Substitutions in an antibody Fv against an actinomycete cupin

The target was a cupin from Actinomycetes: MTDIDVIAREHLSAAGSATHGRSAAMVAQDGPLRQTVLALRAGSVLGEHNAPLAASIYVLEGSVTVVSASGRLVVNENQLEIIPQERHSVEANEDSVFLLTAVTETHLDSGSSKA

The starting Fv, with heavy (HC) and light (LC) chains each numbered sequentially: VH: EVQLVESGGGLVQPGRSLRLSCTASGFTLSDFDMDWVRQAPGKGLEWVAEIGRLSIDSHTEYAESVKGRFTISRDDSKSIVYLQMNSLRTEDTALYYCTRPLGFPGRGKGKLYKDVWGKGTTVTVSS VL: DIQMTQSPSSVSASVGDRVTITCRASQSIFKNLNWYQQKPGKAPKLLIYKASTLESGVPSRFSGSGSGTDFTLTISSLQPEDFASYFCQQLFRTPWTFGGGTKVEME

Here is the predicted structure of the unmutated complex.
């Protein structure tokens, strides 16, 4: 059982004092499923990443812009959006904390042992 | 004092090219997204293009009406934003504004910076 | 693309009148809407962002309301300097489309 409200508050505070204006913790991992709470100070950027097989962003507090080849999309507090399967970055429009959910590899590991 | 000054407009024939420049002063250009917005004579505002700040790798976006013909770029060391306009058409005739949209700058400074517009530069495309 | 339909296209009004301008988005933009004022021969000036937040230095007679698809700019008591054109713009997703504008002119 993970208390997202507690983690979000702690990481928002930590991001405010961090050198790069961000703070993060993985809060769930079950095989290919990854869930990470990230906090960004206003104007900070989570840099460009390769797209996982599937991903979503749920904004717990604040507002962010998802930047990709598909364009810019604003995601506000209490909104969930599917992230396109392309390289993207996340820009904080204000002090923000969000839950990133990603599904990593499902087929590449189908015949292998656990990693 | 924050200032945006556009230049490079003029009268050109259809099919020709122009390059607009926007000289920024009073702020660190590399921290900001920058836009071009145009206004045809007696008409409304049309967003044309945006170039993202350095921290998002200067990502570019274009209105469908100019995609493939116009290119936005920036030279942060000179504090200049450019709009290269190729294959100009009569419907591109407008006053072109350079803008710095309202927003927070890069590097997480936590300060909201106000919306800034230049005075515009006129582009006239006619035979 | 998100279409922004602005109405009326013009309004004739007198000093002291309440003026209401509307903007409708073709899909929900939540509160991601700006209002601009443009006087003849001048660049646009931001009045309101996030649908209802006044930019610094904007008189309190200006107000914005709405969320989702329907938005309103209100001038509670029109002043001589308020005769101008007004534009909305959505800032939810690119392209950052504008409404067609509303000209407020002296009766």
């Amino acid at each position: 059982m993970t208390d997202i409200d507690v983690i979000a508050r702690e990481h928002l505070s930590a991001a405010g004092s961090a050198t790069h204006g961000r703070s993060a913790a993985m809060v769930a991992q079950d095989g290919p499923l990854r869930q990470t709470v990230l906090a960004l100070r206003a104007g900070s950027v989570l840099g460009e990443h390769n797209a996982p097989l599937a991903a979503s962003i749920y904004v717990l507090e604040g507002s962010v812009t998802v930047v990709s080849a598909s364009g810019r999309l604003v995601v506000n507090e209490n909104q969930l959006e599917i992230i396109p399967q392309e390289r993207h970055s996340v820009e904080a429009n204000e002090d923000s904390v969000f839950l990133l959910t990603a599904v990593t590899e499902t087929h590449l590991d189908s015949g292998s042992s656990k990693a | 004092e924050v200032q945006l000054v556009e230049s490079g407009g003029g009268l050109v024939q259809p099919g020709r090219s122009l390059r607009l420049s926007c000289t920024a002063s009073g702020f660190t250009l590399s921290d900001f997204d920058m836009d071009w917005v145009r206004q045809a004579p007696g008409k409304g505002l049309e967003w044309v293009a945006e170039i993202g700040r350095l921290s998002i790798d200067s990502h570019t976006e274009y209105a469908e009406s100019v995609k493939g013909r116009f290119t936005i770029s920036r030279d942060d060391s000179k504090s200049i934003v450019y709009l290269q306009m190729n294959s100009l058409r009569t419907e591109d005739t407008a006053l072109y504004y350079c803008t710095r949209p309202l927003g927070f700058p890069g590097r997480g400074k936590g300060k909201l910076y106000k919306d800034v517009w230049g005075k515009g530069t006129t582009v006239t495309v006619s035979s | 693309d998100i279409q922004m339909t602005q109405s009326p296209s013009s309004v004739s009004a007198s000093v002291g009148d309440r003026v209401t301008i509307t903007c409708r988005a073709s899909q929900s933009i939540f509160k991601n809407l700006n209002w601009y004022q443009q006087k003849p021969g001048k660049a646009p000036k931001l009045l309101i962002y996030k649908a209802s937040t006044l930019e610094s230095g904007v008189p309190s007679r200006f107000s914005g309301s709405g969320s989702g698809t329907d938005f309103t700019l209100t001038i509670s008591s029109l002043q001589p300097e308020d005769f101008a054109s007004y534009f909305c713009q959505q800032l939810f997703r690119t392209p950052w489309t504008f409404g067609g504008g509303t000209k407020v002119e002296m009766e």

All structures, and all verdicts on whether a substitution strengthened, weakened or maintained binding, were computed rather than measured.

Trial 1. HC S55A replaced a CDR-H2 serine that only grazed target V45. The variant was a better predicted binder and became the current lead. The alanine packed against V45, while HC H59 and HC E61 gained contact with target R72. Removing the hydroxyl probably made a better match for the nonpolar valine.

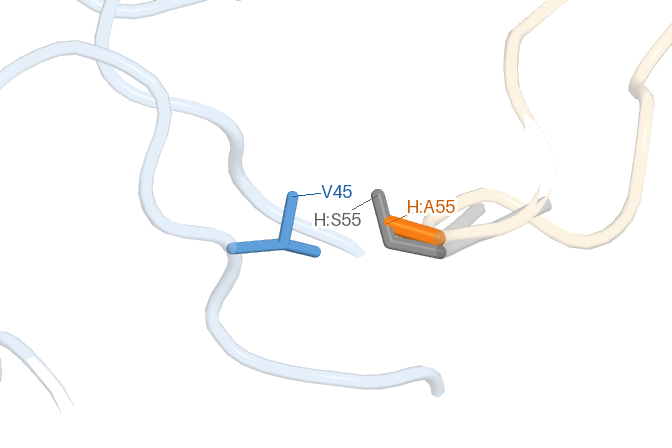
HC S55A beside target V45, with the old side chain in gray, the new one in orange and the target in blue. Each close-up shows one of several predicted models, with close polar atoms joined by dashes; the text goes by what most predictions agree on, which may be fewer bonds.

Trial 2. HC I56E put an acid in place of an isoleucine that lay against target V45 and E91. Predicted affinity was essentially unchanged, and isoleucine stayed. The glutamate still touched V45 and formed a salt bridge with target R72, which now packed against HC E50 instead of HC H59. It also sat near the negative E91, and that repulsion may have cancelled the gain.

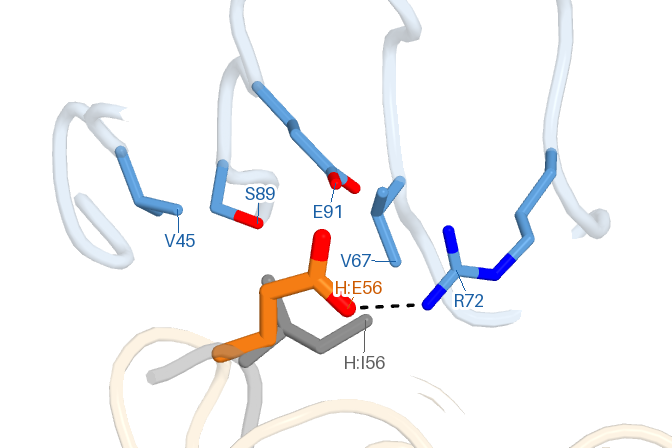
HC I56E with target V45, V67, R72, S89 and E91.

Trial 3. HC E50R reversed the charge of a CDR-H2 glutamate that was salt-bridged to target R72. Predicted affinity fell sharply, and the complex could no longer be modelled reliably. The likely cause was the exchange of an attractive pair for arginine facing arginine.

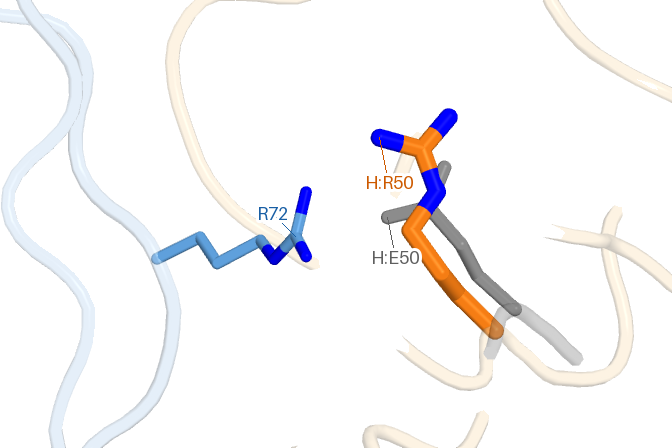
HC E50R with target R72.

Trial 4. HC I56Y exchanged the isoleucine contacting target V45 and E91 for a large aromatic residue. The variant ranked far below the current lead. Its placement was too uncertain to read contacts from, but the ring may simply have been too big for the space.

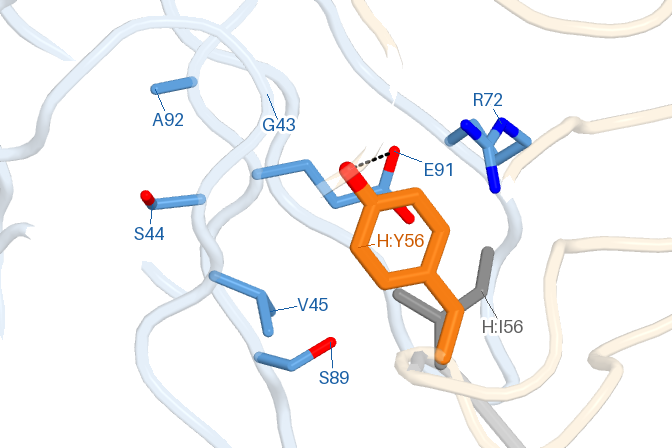
HC I56Y among target residues including V45, R72 and E91.

Trial 5. HC A55V and HC I56L changed neighbouring residues that both touched target V45, the isoleucine also reaching target E91. The pair came out about level with the current lead and was not kept. Both new side chains met V45, but the leucine did not pack against E91. HC E61 gained a hydrogen bond to the backbone of target R72, while HC H59 lost contact with that arginine and LC N32 lost its hydrogen bond to target N76. These gains and losses may have balanced.

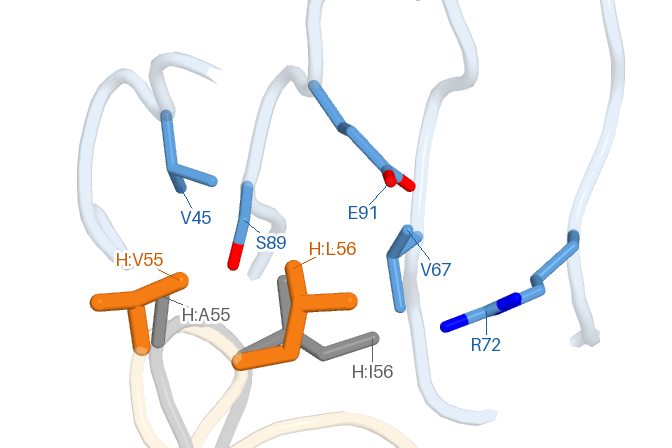
HC A55V and HC I56L with target V45, V67, R72, S89 and E91.

Trial 6. HC R107S was combined with LC F92L. The CDR-H3 arginine had no stable contact with the target, whereas the CDR-L3 phenylalanine rested on target L73 and V74 and made a main-chain hydrogen bond with V74. Predicted affinity rose, and both substitutions entered the current lead. The leucine kept the hydrogen bond and the L73 contact but no longer packed against V74. The serine found no steady partner, and HC H59 lost its contact with target R72. The contacts did not explain the gain, and neither substitution could be credited alone.

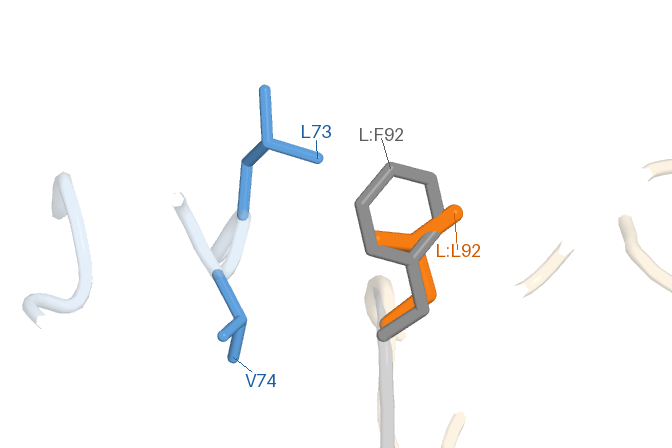
LC F92L with target L73 and V74.

Trial 7. HC P105F replaced a CDR-H3 proline that lightly brushed target A42 and G43. The result was a much poorer predicted binder, with no dependable binding geometry. The proline may have held the loop in shape beside HC F104, which lay against target A42, N93 and E94, or there may have been no room for another ring.

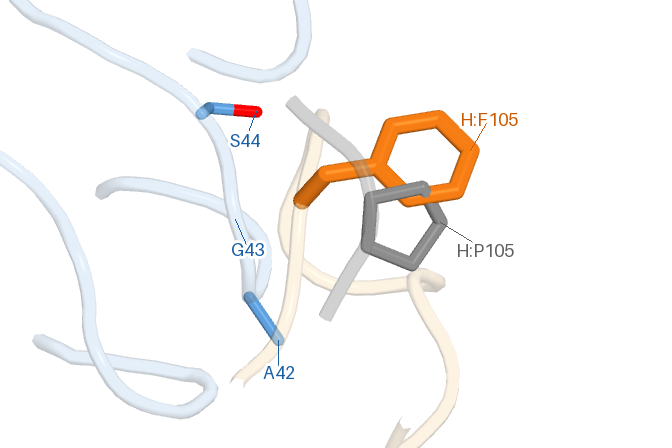
HC P105F, overlaid on the earlier design's pose, with target A42, G43 and S44.

Trial 8. LC K50F put a phenyl ring in place of the CDR-L2 lysine that formed a salt bridge with target E94. The variant came out far behind in the prediction and could not be placed on the target with confidence. A nonpolar ring presumably left the E94 carboxylate without a partner.

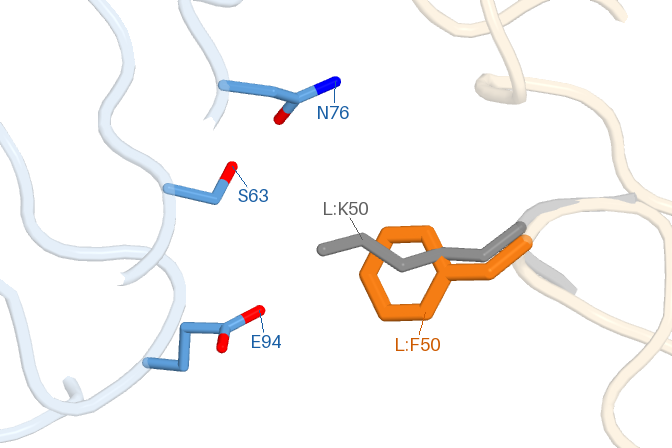
LC K50F, overlaid on the earlier design's pose, with target S63, N76 and E94.

Trial 9. LC K50Y replaced the same lysine, the partner of target E94, with tyrosine. Predicted affinity dropped steeply, again without a trustworthy model of the complex. A hydroxyl can donate a hydrogen bond to a carboxylate, but it supplies no positive charge. Both aromatic variants pointed to a need for that charge, although ring bulk could also have contributed.

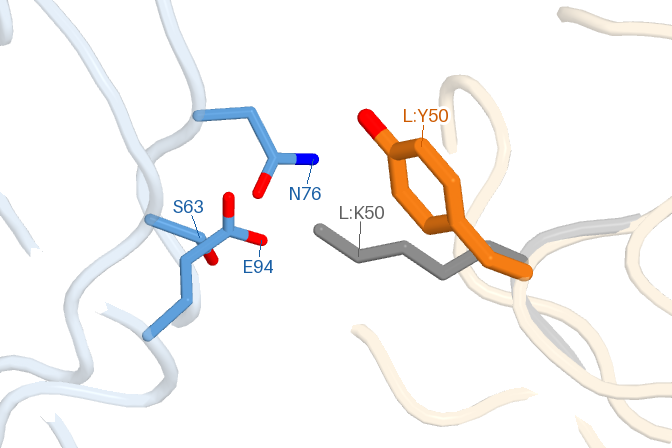
LC K50Y, overlaid on the earlier design's pose, with target S63, N76 and E94.

Trial 10. HC D33E lengthened a CDR-H1 acid that paired with target R72 and lay close to the like-charged target E91. The variant ranked lower, so aspartate stayed. The glutamate showed the same salt bridge and the same proximity to E91, leaving the loss unexplained by contacts. The extra methylene may have been awkward to fit between those charges.

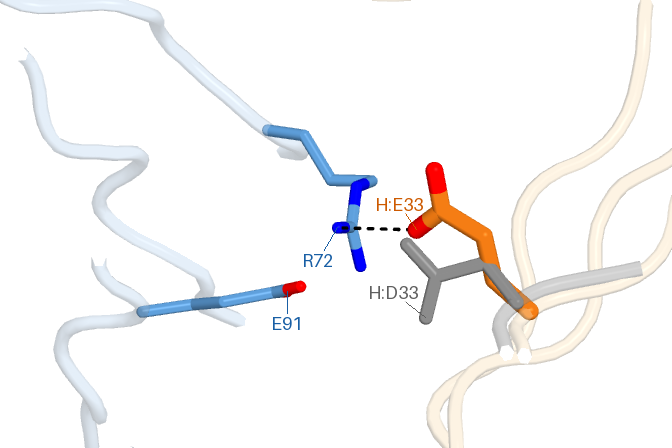
HC D33E with target R72 and E91.

Trial 11. HC R53T and HC H59P were made together in CDR-H2. The arginine lay along target E91, formed a salt bridge with it and hydrogen-bonded to the backbone of target G43; the histidine touched target V67. Predicted affinity fell, and neither was kept. The Fv adopted a different pose, with the threonine making no lasting contact and the proline just skimming target L46 and H49. Loss of the arginine's interactions, a loop distorted by proline, or both could have been responsible.

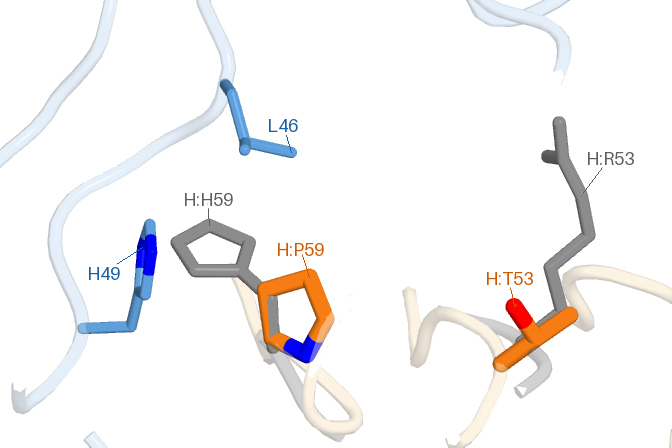
HC R53T and HC H59P with target L46 and H49, the old binder superposed on the new pose.

Trial 12. HC I56G removed a side chain that, in the current lead, no longer touched the target consistently. The variant came out ahead in the prediction and became the current lead. The glycine made only glancing contact with target V45 and E91, so new packing did not account for the gain. With glutamate and leucine variants about level and tyrosine far behind, the position seemed to gain little from a side chain. Glycine may have eased crowding or let the loop relax.

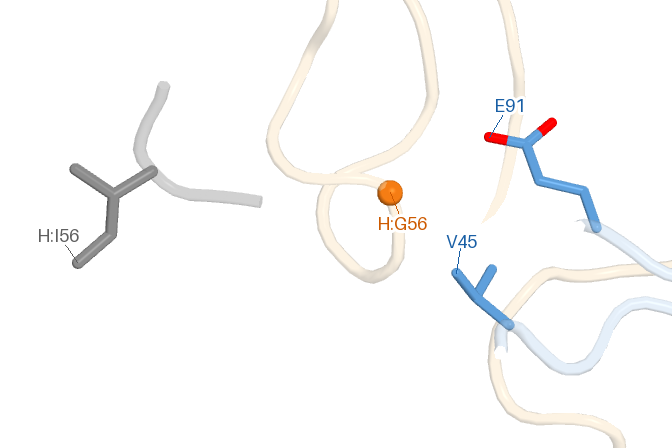
HC I56G with target V45 and E91, the old binder superposed on the new pose.

Trial 13. HC A55Q introduced a longer, polar side chain where alanine met target V45. Predicted affinity held about steady, and alanine was retained. The glutamine also packed against V45, perhaps through its methylenes. Like the earlier valine, it suggested that a little nonpolar surface was enough here.

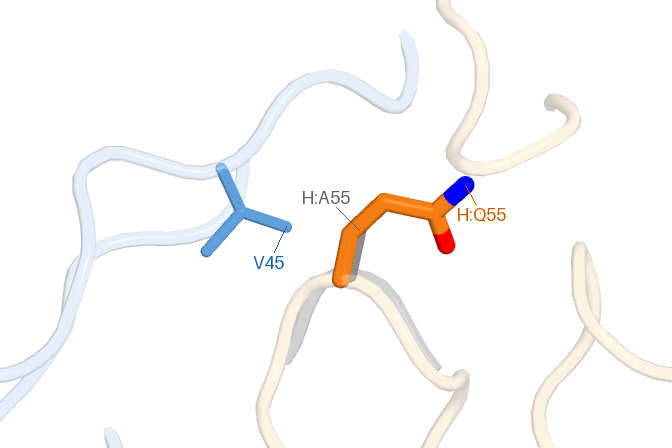
HC A55Q with target V45.

Trial 14. HC G108Y was paired with LC T94Q. The CDR-H3 glycine hydrogen-bonded through its backbone to target R41. The CDR-L3 threonine lay against target R72 and bonded to that residue's backbone through both its own main chain and its hydroxyl. The variant ranked far lower and gave no reliable pose. Tyrosine may have disrupted a turn that needed glycine, or glutamine may have been too long to replace the threonine, but the effects could not be separated.

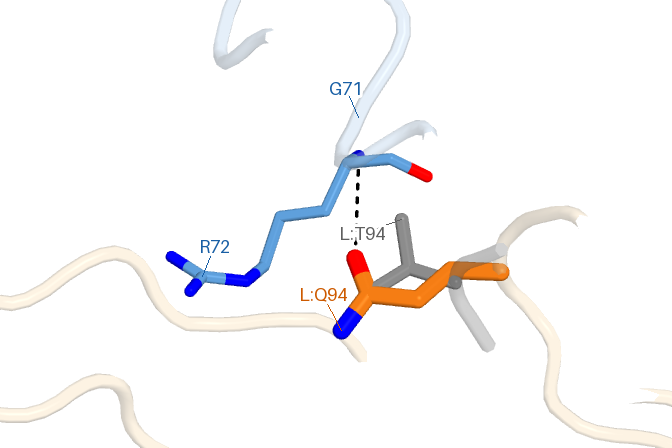
LC T94Q with target G71 and R72.

The best design came from trial 12 and carried HC S55A, HC I56G, HC R107S and LC F92L. It was a far better predicted binder than the starting Fv, and its interface was modelled with confidence.

Its sequence was: VH: EVQLVESGGGLVQPGRSLRLSCTASGFTLSDFDMDWVRQAPGKGLEWVAEIGRLAGDSHTEYAESVKGRFTISRDDSKSIVYLQMNSLRTEDTALYYCTRPLGFPGSGKGKLYKDVWGKGTTVTVSS VL: DIQMTQSPSSVSASVGDRVTITCRASQSIFKNLNWYQQKPGKAPKLLIYKASTLESGVPSRFSGSGSGTDFTLTISSLQPEDFASYFCQQLLRTPWTFGGGTKVEME

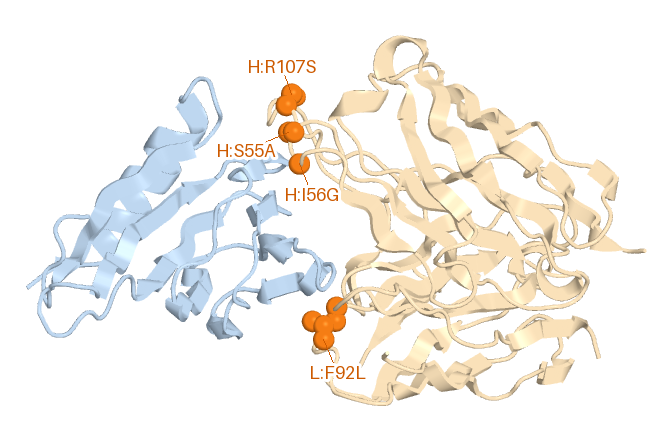
The whole final complex, with the target in pale blue, the binder in pale orange and the side chains that differ from the start as orange spheres.

The predictions favored a binder that complemented this target's exposed charges: an acid at HC 50 for target R72, a lysine at LC 50 for target E94 and, less certainly, an arginine at HC 53 for target E91. R72 was a focal point, also contacted by HC E61, LC T94 and LC W96. Aspartate was preferred to glutamate at HC 33, although its bridge to R72 was absent from the final model.

Around those charges, the favored design kept backbone hydrogen bonds from LC L92, LC T94 and HC G108 to target V74, R72 and R41, respectively, along with the bond from LC N32 to target N76. Packing came from HC F104 against target A42, N93 and E94, HC H59 against target V67, and LC L92 and LC R93 against target L73. Near target V45, small residues served well: alanine sufficed at HC 55, and glycine ranked best at HC 56.

The predictions argued against reversing the charge at HC 50 and against aromatic rings at HC 56, HC 105 and LC 50. They also disfavored HC R53T with HC H59P, and HC G108Y with LC T94Q, though these were judged only as pairs.